# Fitting an antibody to a DUF5348 protein

The starting design is an antibody Fv that sits across the strands and loops of a DUF5348 domain-containing protein from Paenibacillaceae.

Target sequence: MKRQKTVIEGRVAYDVENDEWVMYIEDGFVYMGDLYAAVNRRLAAAGEPPLVAGDELEVKLRRAGTG

Starting design: VH: EVQLVESGGGLVQPGGSLRLSCAASGFTIGSYSMHWVRQAPGKGLEWVASISKSGDVTYYADSVKGRFTISADTSKNTAYLQMNSLRAEDTAVYYCARGEGPRGLGYWGQGTLVTVSS VL: DIQMTQSPSSLSASVGDRVTITCRASQSKYIVVAWYQQKPGKAPKLLIYSNSNLQSGVPSRFSGSRSGTDFTLTISSLQPEDFATYYCQQANEPPRTFGQGTKVEIK

In silico complex, binder last:
């Protein structure tokens, strides 16, 4: 199966002026907040370095139900 | 109520210096980035400088690098633009604005006119 | 640095017209744009943030959209108070450059 439903694609950036991690998306941006820490905890558990500016994330949807 | 009031504009000779002030009320400047934007008579907007909310990081347009310095004094709740080695092309209305991160510049002052002329 | 190329530089329109103003960014993905309105002798006013979101108090006839590196501001039915100059700005990172502006004039 070659398709997953991607809800949001984004590029991680650090907004130095406001000391906030953001993800720029097609429709604007979001502040990462707790997501930044959660992704970095998973990366650390896998022996990987934390997120850096320029990294890209995909949020994929799986609908609730028989799935 | 958020307000920004610029002052310090005036007439100055080429090569001279001038310091603009941006007095903030209704918020603490240490919580937001502060920006200067200028507009020459009959021309468009030009972003000039910004300072991070911490005050530690500054950015400048290439047209003013090395001549202008942005700063902030949180005890006076005021941002500043020190303008040195002024040139005729620096003639403009200078606006200060509060940064809203990637949302842009949400609050603006009324502007102060700087005229650089012999 | 991200450059914003705005067009047209001016346009003439009548009350009730649909008006579209375009900015093109010099870089590809993940650009966020703010749109400003400026009336003579006044400071600019933020209209649209993050490409398509209306700032509080802005009438719903204003809208913003993006297609690739092209960003548009649309006024669906021009009103007398909308005759002004409009600017786009890339809002990602310094230098936070503006487009050249579009003057909307009464026909």
């Amino acid at each position: 199966m070659k398709r997953q439903k991607t809800v949001i694609e984004g590029r991680v950036a650090y907004d130095v002026e406001n000391d906030e991690w953001v993800m720029y998306i097609e429709d604007g941006f979001v502040y990462m907040g707790d997501l930044y820490a959660a992704v970095n905890r998973r990366l650390a558990a896998a022996g990987e370095p934390p997120l850096v500016a320029g990294d890209e994330l995909e949020v994929k949807l799986r609908r609730a139900g028989t799935g | 109520e958020v307000q920004l009031v610029e002052s310090g504009g005036g007439l100055v000779q080429p090569g001279g210096s001038l310091r603009l002030s941006c007095a903030a009320s209704g918020f603490t400047i240490g919580s937001y980035s502060m920006h200067w934007v200028r507009q020459a008579p009959g021309k468009g907007l030009e972003w000039v400088a910004s300072i991070s909310k911490s005050g530690d990081v500054t950015y400048y347009a290439d047209s003013v690098k090395g001549r202008f310095t942005i700063s902030a004094d949180t005890s006076k709740n005021t941002a500043y633009l020190q303008m040195n080695s002024l040139r005729a092309e620096d003639t403009a209305v200078y606006y200060c604005a509060r940064g809203e991160g990637p949302r842009g510049l949400g609050y603006w002052g009324q502007g102060t006119l700087v005229t650089v002329s012999s | 640095d991200i450059q914003m190329t705005q067009s047209p530089s001016s346009l003439s329109a009548s009350v009730g017209d649909r008006v579209t103003i375009t900015c093109r960014a010099s870089q590809s993905k993940y650009i966020v744009v703010a749109w400003y309105q400026q009336k003579p002798g006044k400071a600019p006013k933020l209209l649209i943030y993050s490409n398509s979101n209306l700032q509080s108090g802005v009438p719903s006839r204003f809208s913003g959209s993006r297609s690739g590196t092209d960003f548009t501001l649309t006024i669906s039915s021009l009103q007398p108070e909308d005759f002004a100059t409009y600017y786009c700005q890339q809002a990602n990172e310094p230098p936070r450059t503006f487009g050249q502006g579009t003057k909307v004039e009464i026909k």

Numbering is sequential along each chain. Both antibody chains surround target Glu17, which takes a hydrogen bond from heavy-chain Ser50 and a salt bridge from light-chain Arg96. Heavy-chain Pro102 rests on target Tyr24 and Phe29, while light-chain Tyr30 lies across target Gly10, Arg11, Tyr24 and Ile25.

All structures and outcomes here are computed predictions, and real binding may differ. Each variant is built from and compared with the baseline, the best design so far.

## The loops around the target's aromatic patch

Do heavy-chain R103E and light-chain N92R favour binding or disfavour it? They are predicted to disfavour it, so the baseline stays. Both positions keep their contacts, but light-chain Arg92 brings a positive charge near target Arg11, and heavy-chain Ser50 loses its hydrogen bond to target Glu17. Either effect could contribute.

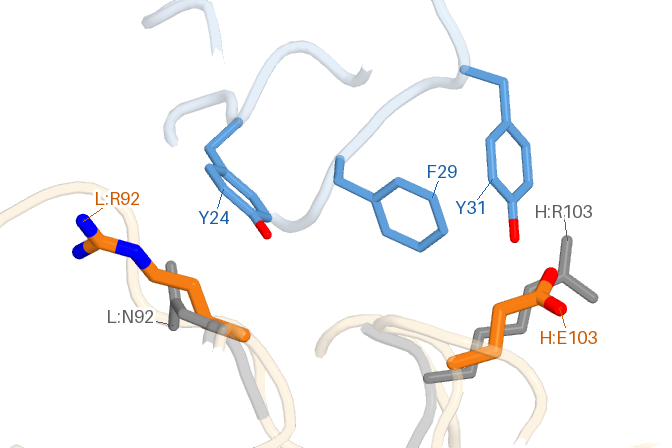
Light-chain N92R and heavy-chain R103E, with old side chains gray, new ones orange, and target Tyr24, Phe29 and Tyr31 blue. Only one of the repeated predictions is pictured each time, with dashes for its possible hydrogen bonds; the description keeps to bonds found in a majority of the models.

How do heavy-chain K53N and E100L with light-chain N51I and R96N change binding? They severely erode predicted binding and are dropped. The variant has no reliable placement, so only the old contacts offer clues. Heavy-chain Lys53 hydrogen-bonds to the backbone of target Glu17 and Asn18, and light-chain Arg96 gives that glutamate a salt bridge that neutral asparagine cannot supply.

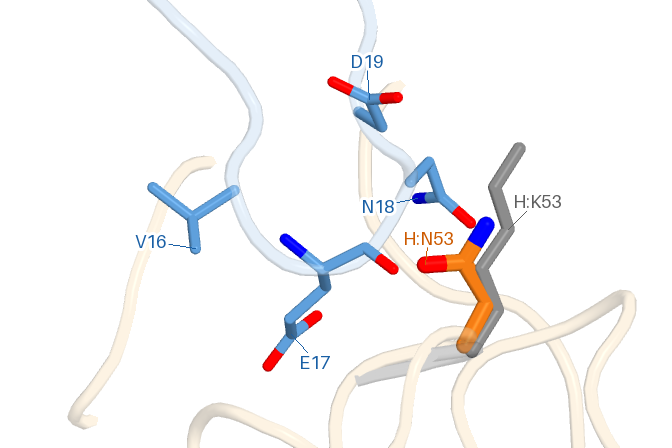
Heavy-chain K53N, laid onto the baseline pose beside target Val16, Glu17, Asn18 and Asp19.

Do light-chain Y30H, V32F, S50H and N51H compromise binding? Yes, modelled binding suffers badly, and the baseline stands. Light-chain Tyr30 and Val32 originally lean on target Tyr24, while positions 50 and 51 skim the turn around target Gly28. Three added rings might crowd that turn, although the new pose is too uncertain to tell.

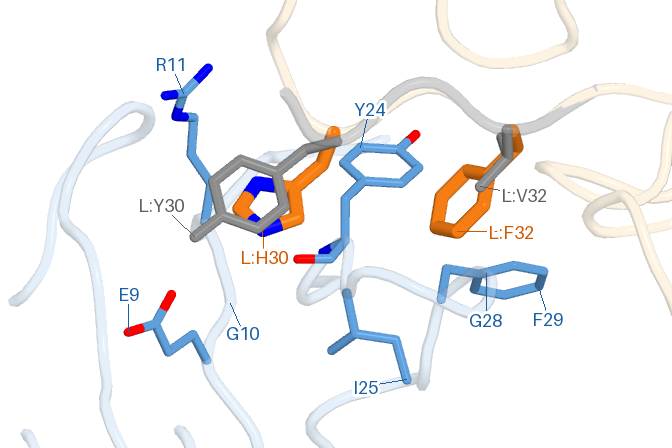
Light-chain Y30H and V32F, overlaid on the baseline pose near target Arg11, Tyr24, Gly28 and Phe29.

Would you expect heavy-chain G101D and light-chain S50D to make the antibody stick better? No, predicted binding is far worse, and neither is kept. No dependable pose emerges. Heavy-chain Gly101 originally lies near target Asp15, and light-chain Ser50 near target Asp27, so each new carboxylate may meet a like charge.

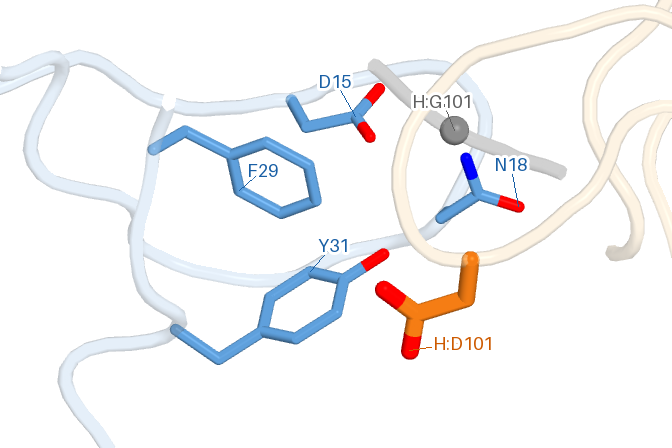
Heavy-chain G101D, placed on the baseline pose with target Asp15, Asn18, Phe29 and Tyr31.

Do light-chain K29R and Y30F leave affinity unchanged? No, computed affinity increases, and this variant becomes the baseline. Where the lysine only grazes target Arg11, light-chain Arg29 forms salt bridges with target Glu9 and Glu26. Light-chain Phe30 keeps the tyrosine's packing and extends it to those same glutamates. Arginine's broad charged group and a ring without a hydroxyl may both fit better here. Nearby, light-chain Asn51 and Arg66 engage target Asp27, although Arg66 gives up a hydrogen bond to the target's backbone.

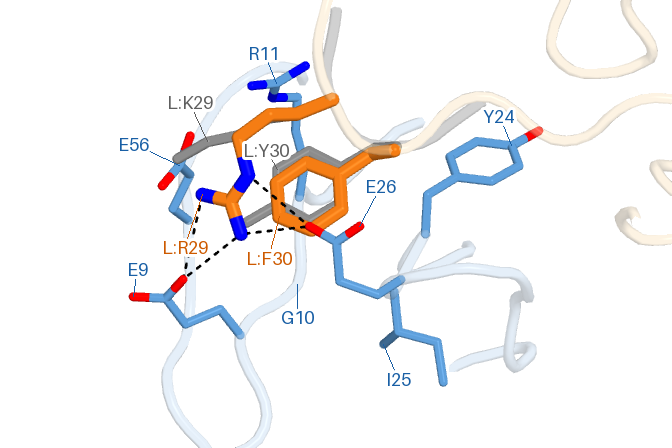
Light-chain K29R and Y30F with target Glu9, Arg11, Tyr24 and Glu26.

## The second and third heavy-chain loops

Is binding helped or hindered by heavy-chain K53Y and light-chain P94K? It is greatly hindered in the prediction, so both are discarded. Each original residue contacts target Glu17, the lysine through its backbone and the proline by packing. Replacing them may distort the pocket around that glutamate, but there is no trustworthy new pose to confirm this.

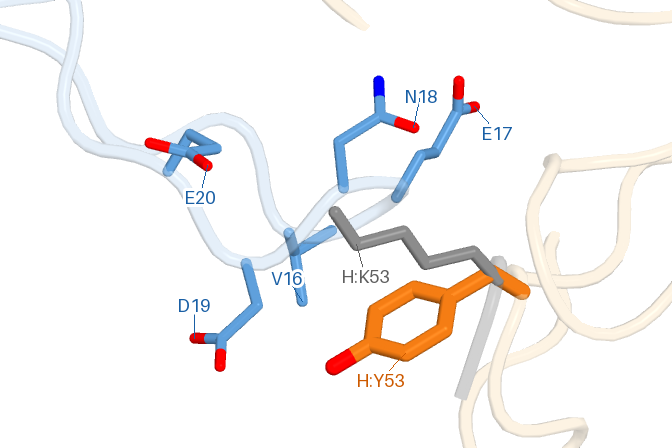
Heavy-chain K53Y beside the target stretch from Val16 to Glu20.

What do heavy-chain S50R and P102V do to binding? They sharply weaken it in the model, and the baseline holds. The variant cannot be placed with confidence. Arginine may be too large for the spot where serine bonds to target Glu17, while valine removes the rigid proline ring that rests on target Tyr24 and Phe29.

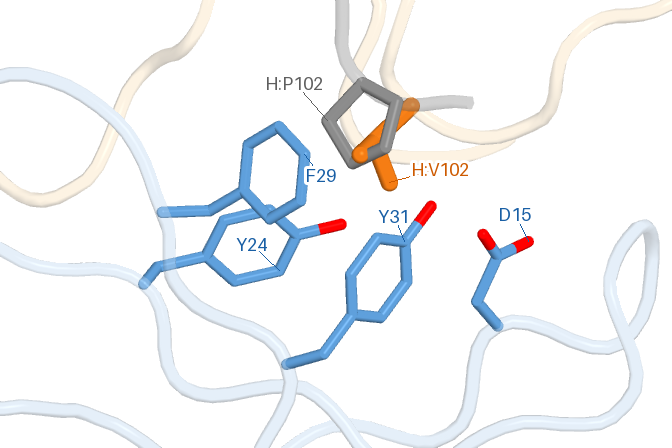
Heavy-chain P102V with target Asp15, Tyr24, Phe29 and Tyr31.

Is binding compromised by heavy-chain P102N and light-chain R29K? Yes, the predicted loss is large, and neither carries forward. The pose is again uncertain. Lysine replaces the arginine that bridges target Glu9 and Glu26, though the starting design docks with lysine there. Polar asparagine may also be a poor substitute for proline against the target's aromatic rings.

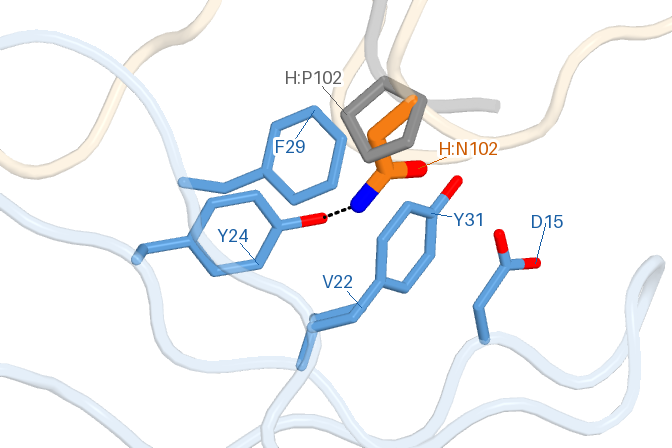
Heavy-chain P102N with target Val22, Tyr24, Phe29 and Tyr31.

Does the antibody hold on better with heavy-chain G101N and light-chain R29S? No, it is expected to bind much worse, leaving the baseline in place. No convincing pose is found. Serine cannot reproduce the arginine's salt bridges, and a side chain in place of the glycine may crowd target Asp15, Asn18 and Tyr31 or bend the antibody loop.

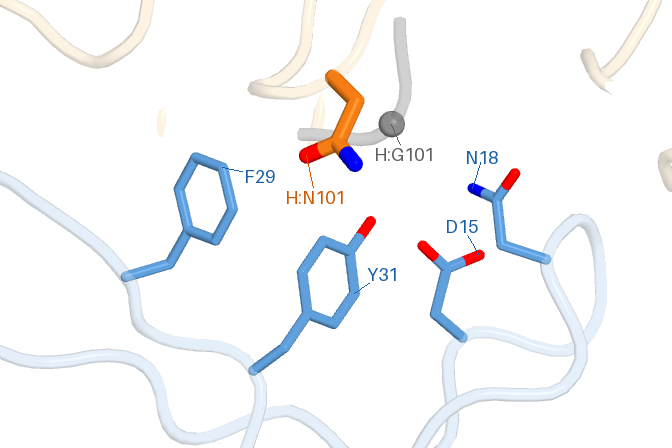
Heavy-chain G101N, superimposed on the baseline pose near target Asp15, Asn18 and Tyr31.

## The first light-chain loop and the heavy-chain rim

Does affinity stay the same with heavy-chain V57K and light-chain V32L? No, predicted affinity rises, and both join the baseline. Heavy-chain Val57 has no lasting contact, whereas lysine reaches target Asp19 to form a salt bridge. Light-chain Leu32 keeps valine's contacts with target Tyr24 and Gly28 and adds Asp27 and Phe29. Together these gains appear to outweigh two new like-charge pairings: heavy-chain Asp56 near target Asp19, and light-chain Arg29 near target Arg11.

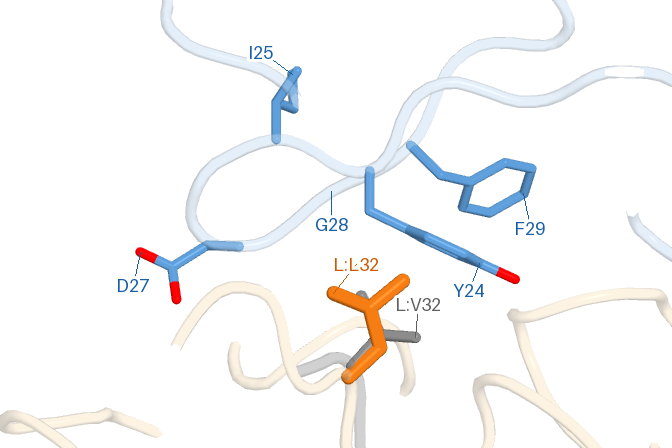
Light-chain V32L with target Tyr24, Asp27, Gly28 and Phe29.

Do heavy-chain D56S and light-chain F30L work for binding or against it? Against it, by prediction, so both are set aside. Serine removes the like charge near target Asp19, but leucine loses the phenylalanine's contacts with target Glu9, Ile25 and Glu26. The lost coverage may matter more than the relieved repulsion.

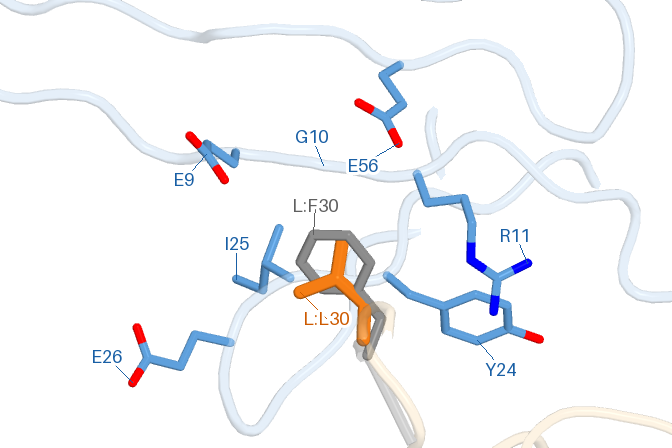
Light-chain F30L with target Glu9, Arg11, Tyr24, Ile25 and Glu26.

How does binding respond to light-chain S28W and L32S? Computed binding falls steeply, and the baseline remains. Position 28 makes no stable contact with either side chain. At position 32, serine merely brushes target Tyr24 and Phe29, where leucine packs, and light-chain Asn51 and Arg66 lose their bonds to target Asp27. Filling this space may therefore support the neighbouring polar contacts.

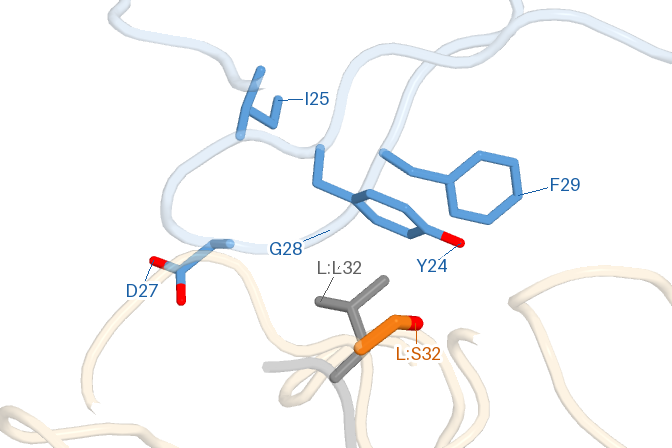
Light-chain L32S with target Tyr24, Asp27, Gly28 and Phe29.

## Around target Glu17, Asn18 and Phe29

Do heavy-chain S52G, E100D and R103Y with light-chain S50V compromise binding? They don't; they strengthen predicted binding, and all four enter the baseline. Heavy-chain Asp100 hydrogen-bonds to target Asn18, whereas the longer glutamate has no regular partner. Heavy-chain Tyr103 keeps the contact with target Phe29, and light-chain Val50 now presses on that ring too, giving it less polar surroundings. Heavy-chain Gly52 gives up serine's packing on target Glu17, which now hydrogen-bonds to heavy-chain Ser33 and His35 instead of Ser50. No single substitution can take the credit.

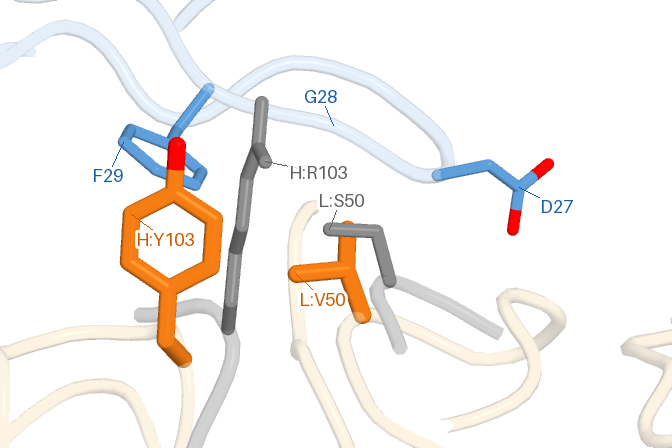
Light-chain S50V and heavy-chain R103Y with target Asp27, Gly28 and Phe29.

Would heavy-chain D56S and D100Y give a tighter grip? No, modelled binding worsens, and the pair is dropped. Position 56 has no steady partner before or after. Tyrosine trades the hydrogen bond to target Asn18 for packing, while heavy-chain His35 and Gly101 lose their hydrogen bonds to target Glu17. New contacts elsewhere, including a salt bridge from heavy-chain Lys53 to target Glu20, apparently fail to compensate.

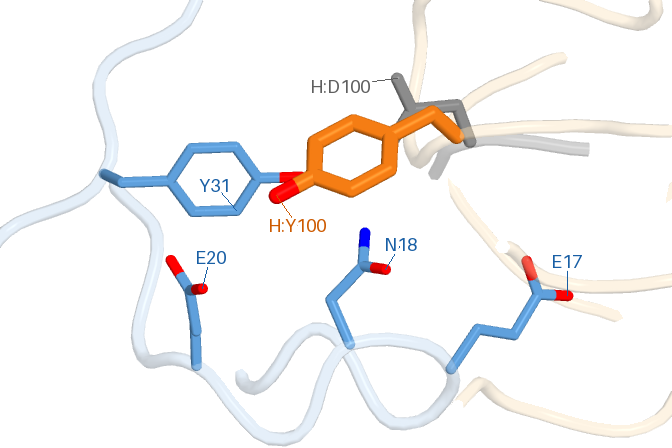
Heavy-chain D100Y with target Glu17, Asn18, Glu20 and Tyr31.

Do heavy-chain G52R, Y59L and P102T with light-chain L32P leave affinity intact? No, expected affinity plunges, and none is retained. In the baseline, the first two positions lie by target Val16, and the other two both cover target Tyr24 and Phe29. Both regions may be disturbed, but the unresolved pose leaves the cause open.

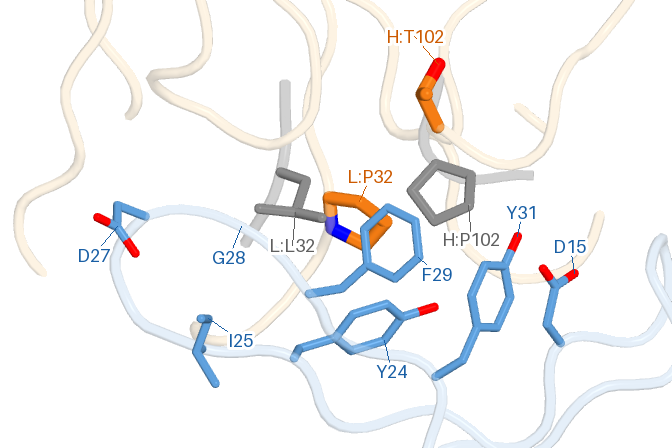
Light-chain L32P and heavy-chain P102T with target Tyr24, Gly28, Phe29 and Tyr31.

Do heavy-chain S54D, G101D and Y103L with light-chain F30N favour binding or disfavour it? They strongly disfavour predicted binding, so the baseline is unchanged. The antibody docks differently. Heavy-chain position 101 swaps its backbone bond to target Glu17 for contact with Tyr24, and position 103 leaves target Phe29. Light-chain Asn30 bonds to the backbone of target Ala53 in place of the phenylalanine's broad packing, suggesting that the original anchors no longer hold.

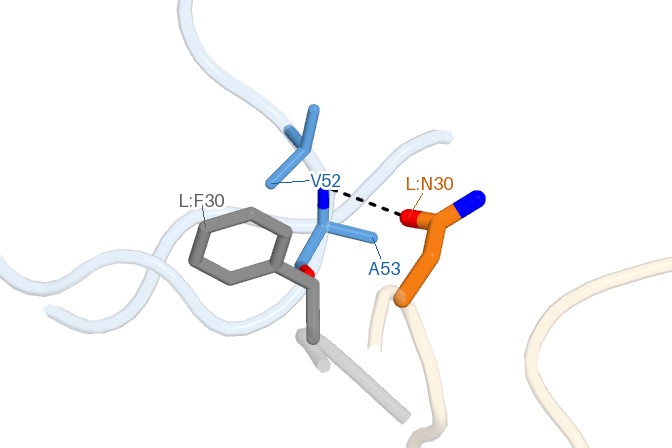
Light-chain F30N, with the old binder laid onto the new pose beside target Val52 and Ala53.

## The whole interface

The best design carries heavy-chain S52G, V57K, E100D and R103Y with light-chain K29R, Y30F, V32L and S50V. It is predicted to bind far better than the start, with a confidently modelled interface.

Final design: VH: EVQLVESGGGLVQPGGSLRLSCAASGFTIGSYSMHWVRQAPGKGLEWVASIGKSGDKTYYADSVKGRFTISADTSKNTAYLQMNSLRAEDTAVYYCARGDGPYGLGYWGQGTLVTVSS VL: DIQMTQSPSSLSASVGDRVTITCRASQSRFILVAWYQQKPGKAPKLLIYVNSNLQSGVPSRFSGSRSGTDFTLTISSLQPEDFATYYCQQANEPPRTFGQGTKVEIK

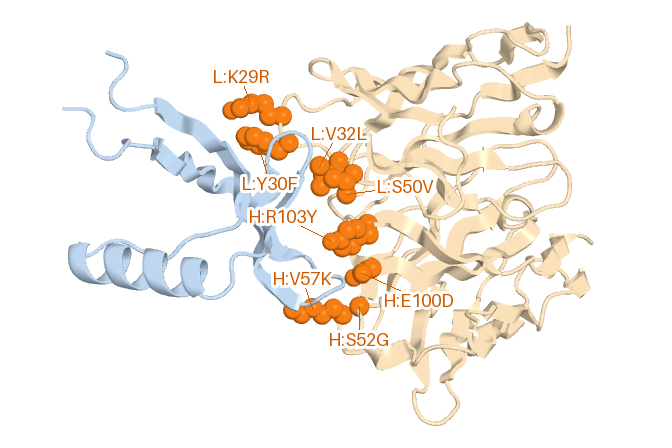
The final complex, with the target pale blue, the binder pale orange and side chains that differ from the start as orange spheres.

The predictions favour a polar pocket around target Glu17, built from heavy-chain Ser33 and His35, the backbones of heavy-chain Lys53 and Gly101, and light-chain Arg96. Beside it, the short heavy-chain Asp100 supplies a hydrogen bond to target Asn18.

Over target Tyr24 and Phe29, they favour rings and nonpolar side chains: heavy-chain Pro102 and Tyr103, and light-chain Phe30, Leu32 and Val50. At the acidic edges they favour positive charges, with light-chain Arg29 meeting target Glu9 and Glu26, light-chain Arg66 meeting target Glu26 and Asp27, and heavy-chain Lys57 meeting target Asp19.

Because the substitutions come in groups, lessons about single positions remain inferences. With that caution, the predictions argue against replacing heavy-chain Gly101 or Pro102, shrinking light-chain Phe30 or Leu32, crowding the pocket around target Glu17 or removing its salt bridge, and adding acids beside the target's own.